The target is a thioredoxin-like fold domain-containing protein from Enterococcus.

Target sequence: MDISVIKGNLVNDFNGIKIGSDSAPKRLIEFINLRCPYCKQWFEESYDTLNTAVAEEKVQRVIKLLDKDKTSLQPGNIMHEYISADPKKTLIQLQQAFEIQATWGNLGLEAVAKYAEETLHFTQQANQNLQIEIRNEAEQANIKFVPTIVLEEHIFDESIDEKTLLAYIAE

Starting nanobody, numbered sequentially along the chain: QVQLVESGGGLVQVGGSLRLSCVVSGSFSSLSNMGWYRQAPGKRREMVADINYTGRTKYAGSVKGRFTISRDNAKKTSYLQMNNVKPEDTGVYYCRLSGSKTYWGQGTQVTVSS

All structures and effects on binding described here come from computation rather than experiment.

## Step 1: G99F

With G99F in CDR3, predicted affinity falls sharply. The binder's Gly99 lies against target Val11, Asn12, Asp13 and Ile29, making only faint contact. With phenylalanine there, the complex cannot be modelled with confidence, which suggests that the space is too tight for a ring or that the loop needs glycine's flexibility.

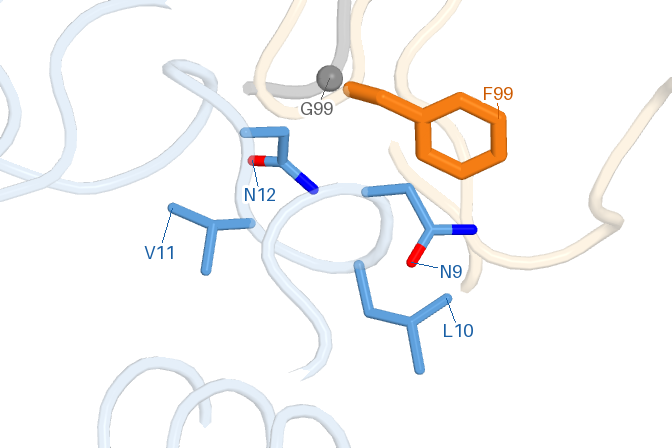
G99F beside target Asn9, Leu10, Val11 and Asn12, with the old side chain in gray, the new one in orange and target residues in blue. Dashes in these pictures mark polar contacts in a single prediction; the text counts only contacts that most of the models share.

## Step 2: S98G

The CDR3 mutation S98G is expected to give a much stronger binder, and the variant becomes the working design. Ser98 hydrogen-bonds to target Asp13, whereas glycine only grazes it, and the binder's Asn33 also stops packing against target Asn12. Lost contacts do not explain a gain. Removing the side chain may let CDR3 settle more comfortably against the target loop.

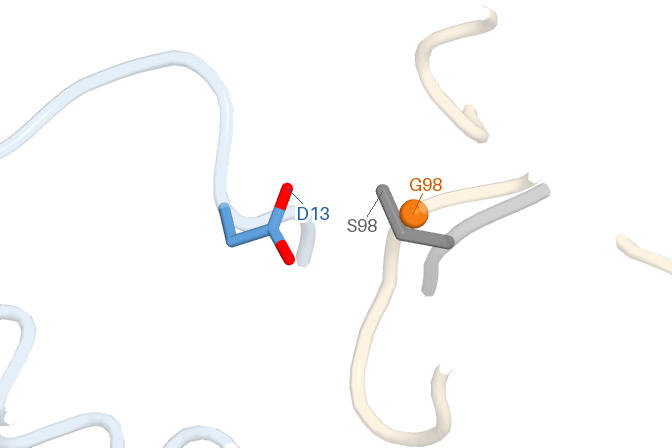
S98G beside target Asp13.

## Step 3: K101R

K101R, in CDR3, leaves predicted affinity essentially unchanged. Lys101 packs against target Glu152. Arginine keeps that contact and forms salt bridges with Glu152 and Glu153, while the binder's Ser100 gains packing against Glu152. The charges are complementary, but salt bridges near solvent often repay little more than the cost of shedding water. The working design keeps lysine.

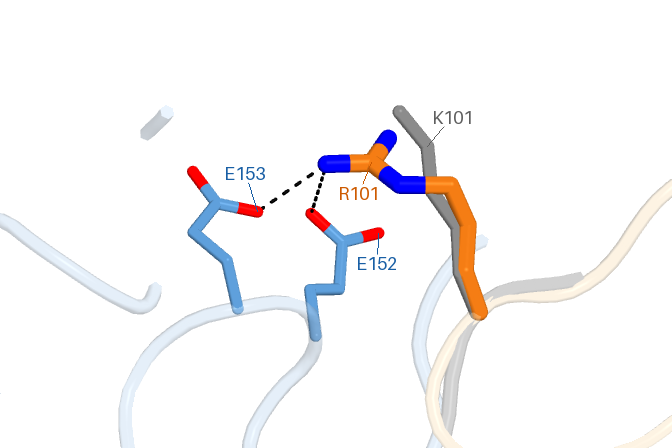
K101R beside target Glu152 and Glu153.

## Step 4: L31I, R56K and G98A

Together, L31I in CDR1, R56K in CDR2 and G98A in CDR3 score below the working design and are dropped. Ile31 retains leucine's packing on target Leu10 and adds a backbone hydrogen bond to Asn12. Lys56 reproduces arginine's packing and its salt bridge to target Glu133, and Ala98 brushes Asn12 as well as Asp13.

Elsewhere, the binder's Asn33 regains contact with Asn12, but Ser100 loses its backbone hydrogen bond to target Glu152. The alanine methyl group might displace CDR3, although no single mutation can be blamed.

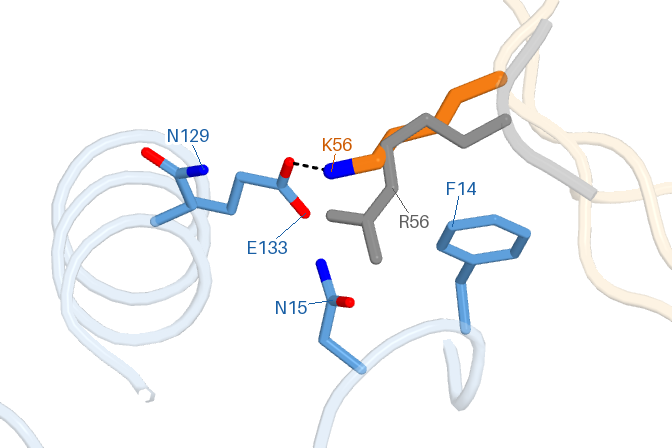
R56K beside target Phe14, Asn15, Asn129 and Glu133.

## Step 5: R56Q

The CDR2 mutation R56Q is computed to be roughly neutral and is not retained. Arg56 packs against target Phe14 and forms a salt bridge with Glu133, which sits in a helix. Glutamine still reaches Phe14 and hydrogen-bonds to Glu133 instead. A long polar side chain appears sufficient here, even without a charge.

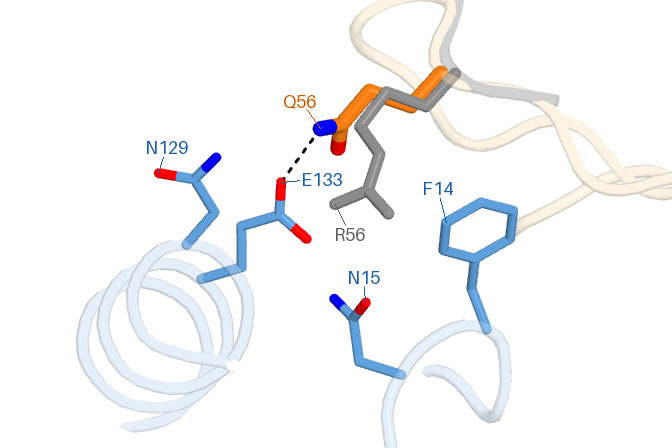
R56Q beside target Phe14, Asn15, Asn129 and Glu133.

## Step 6: S100D

The modelled interface deteriorates severely with S100D in CDR3. Ser100 forms a backbone-to-backbone hydrogen bond with target Glu152, and the aspartate variant has no reliable placement on the target. A likely cause is the added negative charge, which would lie close to the acidic Glu152 and Glu153. Serine stays.

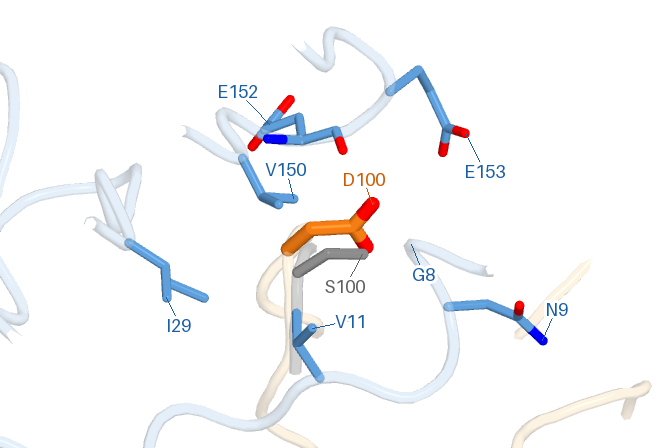
S100D laid onto the earlier design's pose, near target Val11, Ile29, Val150, Glu152 and Glu153.

## Step 7: T57L, K58A and K101Y

The variant carrying T57L and K58A in CDR2 and K101Y in CDR3 is expected to be a far weaker binder and is set aside. In the working design, Thr57 skims target Phe14, Lys58 packs against Phe14 and hydrogen-bonds to its backbone, and Lys101 rests on target Glu152.

No dependable complex emerges for the variant. Alanine cannot supply the side-chain contacts of Lys58, and tyrosine removes a positive charge beside an acidic loop. Either could contribute, as could Leu57.

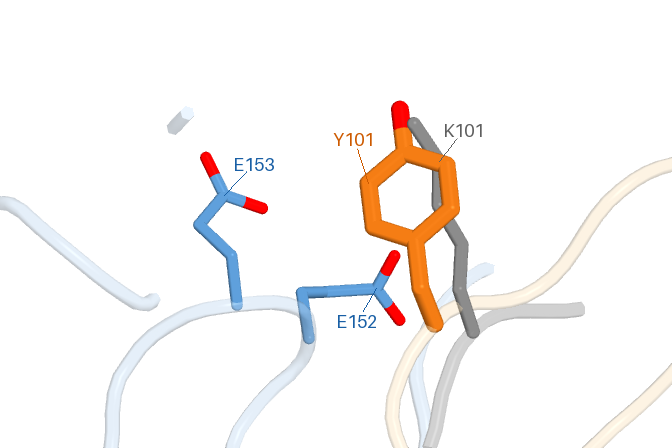
K101Y beside target Glu152 and Glu153.

## Step 8: L31F, K101R and T102S

Predicted affinity rises when L31F in CDR1 is combined with K101R and T102S in CDR3, and all three enter the working design. Leu31 packs only against target Leu10, while the larger phenylalanine also reaches Gln140. Arg101 again forms salt bridges with target Glu152 and Glu153. Ser102 keeps threonine's light contact with target Pro25 and Arg27 but no longer touches Asp13.

The binder also gains Asn33 packing against Asp13 and backbone hydrogen bonds from Met47 to target Asp22 and from Gly99 to Asp13. Because K101R alone is neutral, the gain probably involves the other mutations or the combination.

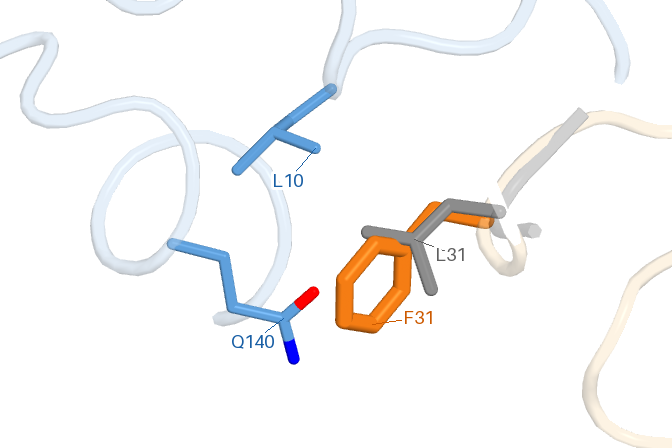
L31F beside target Leu10 and Gln140.

## Step 9: G98R

G98R, in CDR3, scores far below the working design. Gly98 has only glancing contact with target Asp13, and arginine might seem a natural partner for that carboxylate, yet the variant yields no trustworthy binding pose. Crowding is a plausible reason, since glycine also outperforms the much smaller serine here. Gly98 is kept.

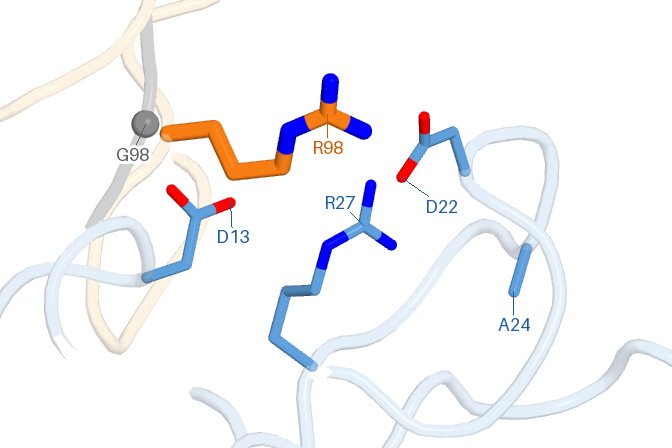
G98R beside target Asp13, Asp22, Ala24 and Arg27.

## Step 10: N33E

In CDR1, N33E is computed to be unfavorable and is not adopted. Asn33 packs against target Asp13 and Phe14 and hydrogen-bonds to both the side chain and backbone of Asp13. Glutamate packs along Asn12 to Phe14 and bonds to the backbone of Asp13 and Phe14, but brings a like charge close to Asp13.

Although the binder's Ser29 gains contact with target Asn9, Phe31 loses Gln140 and Gly99 loses its hydrogen bond to Asp13. Both charge and extra length may be responsible.

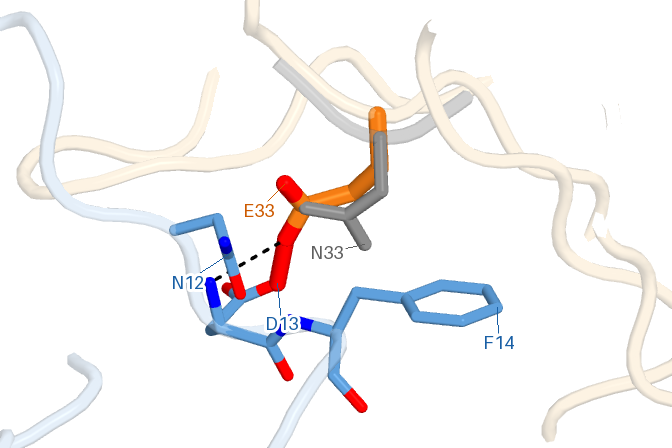
N33E beside target Asn12, Asp13 and Phe14.

## Step 11: N33Q

Predicted affinity falls with N33Q at the same CDR1 position, so asparagine remains. Glutamine keeps the packing and the hydrogen bond to the target's Asp13 side chain, but bonds to the backbone of Phe14 instead of Asp13. In CDR3, Gly99 again loses its bond to Asp13, and Ser100 gives up packing on target Glu152 while gaining a backbone bond to Val11. Glutamine is uncharged, so the extra methylene group it shares with glutamate is the likelier common problem.

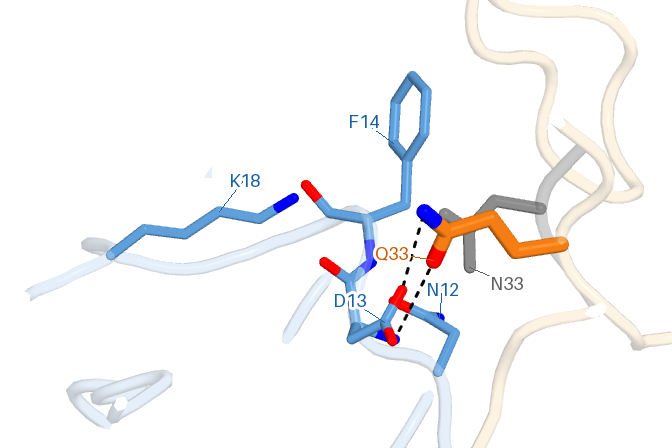
N33Q beside target Asn12, Asp13, Phe14 and Lys18.

## Step 12: N33G, R96N and G99F

With N33G in CDR1 and R96N and G99F in CDR3, the modelled interface deteriorates drastically, and the working design stands. All three original residues engage target Asp13: Asn33 through hydrogen bonds, Arg96 through a salt bridge and Gly99 through its backbone. The variant cannot be positioned reliably. G99F alone has a similar effect in step 1, so the separate costs of N33G and R96N remain unknown.

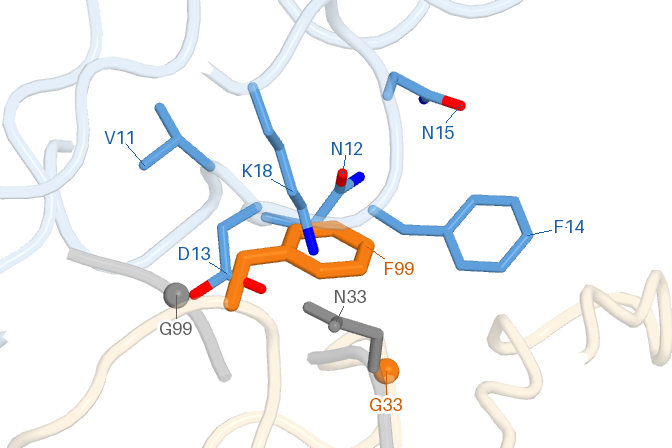
G99F and N33G laid onto the earlier design's pose, near target Val11, Asn12, Asp13, Phe14 and Asn15.

## Step 13: Y53L

Y53L, in CDR2, scores about level with the working design and is not carried forward. Tyr53 only grazes target Asn12 and Gln140, and leucine makes no lasting contact. The aromatic ring appears to contribute little at this edge of the interface.

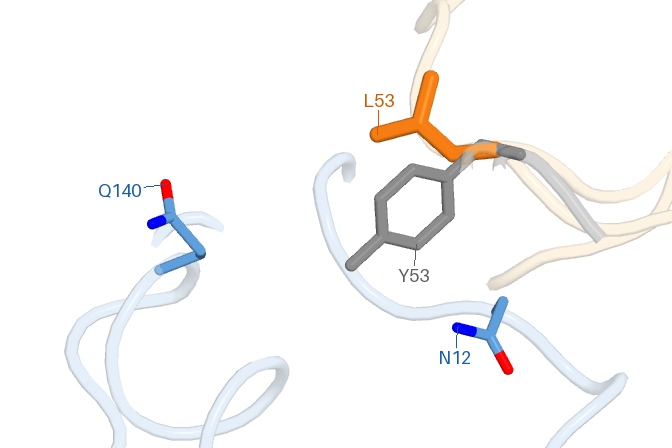
Y53L beside target Asn12 and Gln140.

## Step 14: T57W, G99M and R101D

Combining T57W in CDR2 with G99M and R101D in CDR3 is computed to be highly unfavorable, and the variant is discarded. Its binding pose is too uncertain to supply contacts. Tryptophan adds bulk where Thr57 lightly touches target Phe14, and methionine adds a side chain where Gly99 bonds to Asp13. Aspartate replaces the salt bridges of Arg101 with a charge likely to repel target Glu152 and Glu153. These effects cannot be separated.

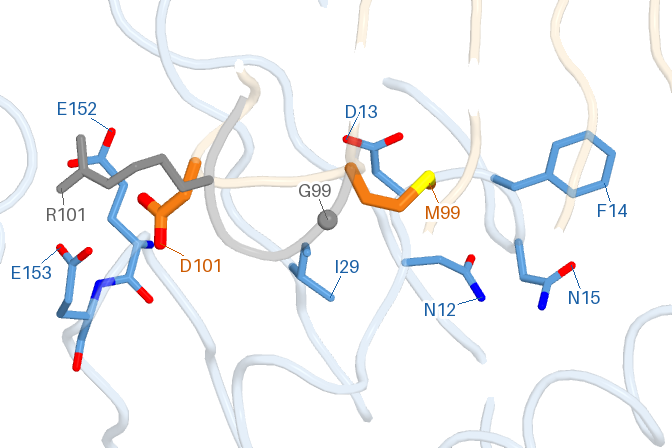
G99M and R101D laid onto the earlier design's pose, near target Asn12, Asp13, Ile29, Glu152 and Glu153.

## Step 15: T54D

The CDR2 mutation T54D is expected to give a stronger binder and joins the working design. Thr54 has marginal contact with target Glu133, and aspartate has no persistent target contact. Elsewhere, the binder's Ser29 and Asn33 gain packing against target Asn9 and Asn12, respectively, while the Asn33 bond to the Asp13 backbone and the Gly99 bond to Asp13 disappear. These shifts do not clearly explain the gain, which may be indirect.

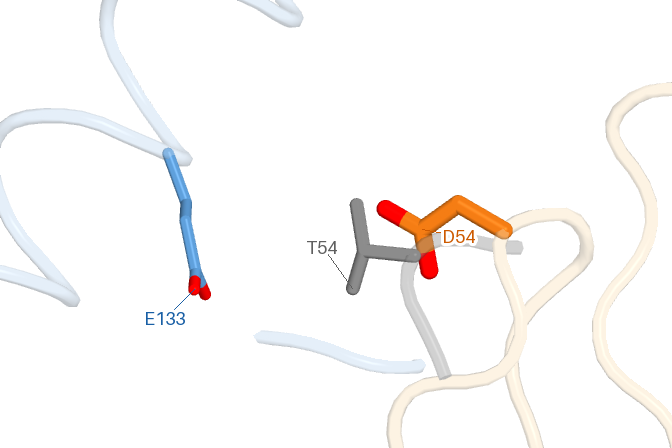
T54D beside target Glu133.

## Step 16: S100P

Predicted affinity holds steady with S100P in CDR3, and serine is retained. Proline preserves the packing and backbone hydrogen bond with target Glu152 and adds packing against Asn9, while the binder's Asn33 recovers its bond to the Asp13 backbone. Proline lacks an amide hydrogen, so the bond to Glu152 presumably uses its carbonyl. The serine hydroxyl seems dispensable.

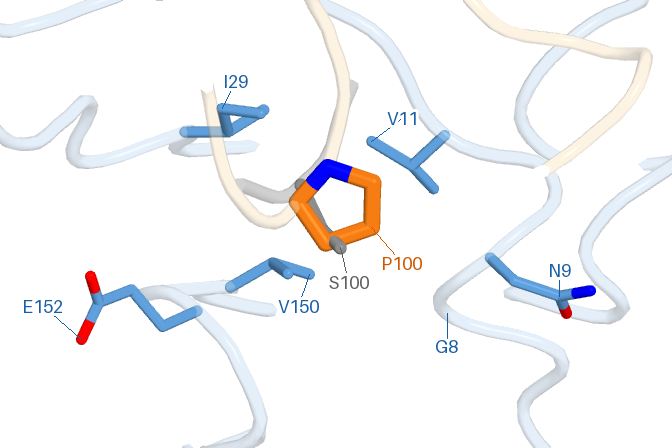
S100P among target Gly8, Asn9, Val11, Ile29, Val150 and Glu152.

## The final design

The best design comes from step 15 and carries L31F, T54D, S98G, K101R and T102S. It is expected to be a much stronger binder than the starting nanobody, and its interface is modelled with confidence.

Final sequence: QVQLVESGGGLVQVGGSLRLSCVVSGSFSSFSNMGWYRQAPGKRREMVADINYDGRTKYAGSVKGRFTISRDNAKKTSYLQMNNVKPEDTGVYYCRLGGSRSYWGQGTQVTVSS

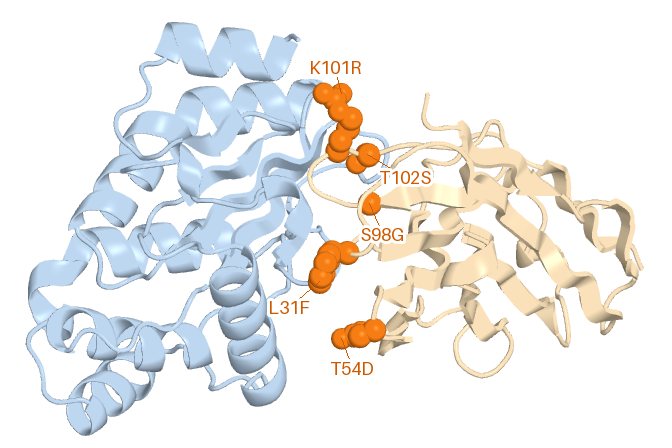
The final complex, with the target in pale blue, the binder in pale orange and side chains that differ from the start as orange spheres.

## What the target wants from a binder

The modelled interface centers on the target's Asn12 to Phe14 loop. The binder's Asn33 and Arg96 engage Asp13, while Asn33, Asp50, Asn52, Arg56 and Lys58 surround Phe14. Framework residues Tyr37 and Met47 meet target Asp22, and Arg44 pairs with Glu57, although no step tests these framework contacts.

The predictions favor glycine at binder positions 98 and 99, asparagine at 33, and a compact, uncharged residue at 100 that keeps the backbone bond to target Glu152. Lysine or arginine suits position 101, and arginine or glutamine suits 56. Phe31, which spans target Leu10 and Gln140, is supported only in combination with Arg101 and Ser102. Asp54 is favored despite making no steady contact, and position 53 tolerates leucine.

The predictions disfavor bulk at 98 or 99, longer side chains at 33 and negative charge facing the target's Glu152 and Glu153. Overall, they favor a close fit of small residues against the Asp13 loop over simply adding hydrogen bonds or salt bridges.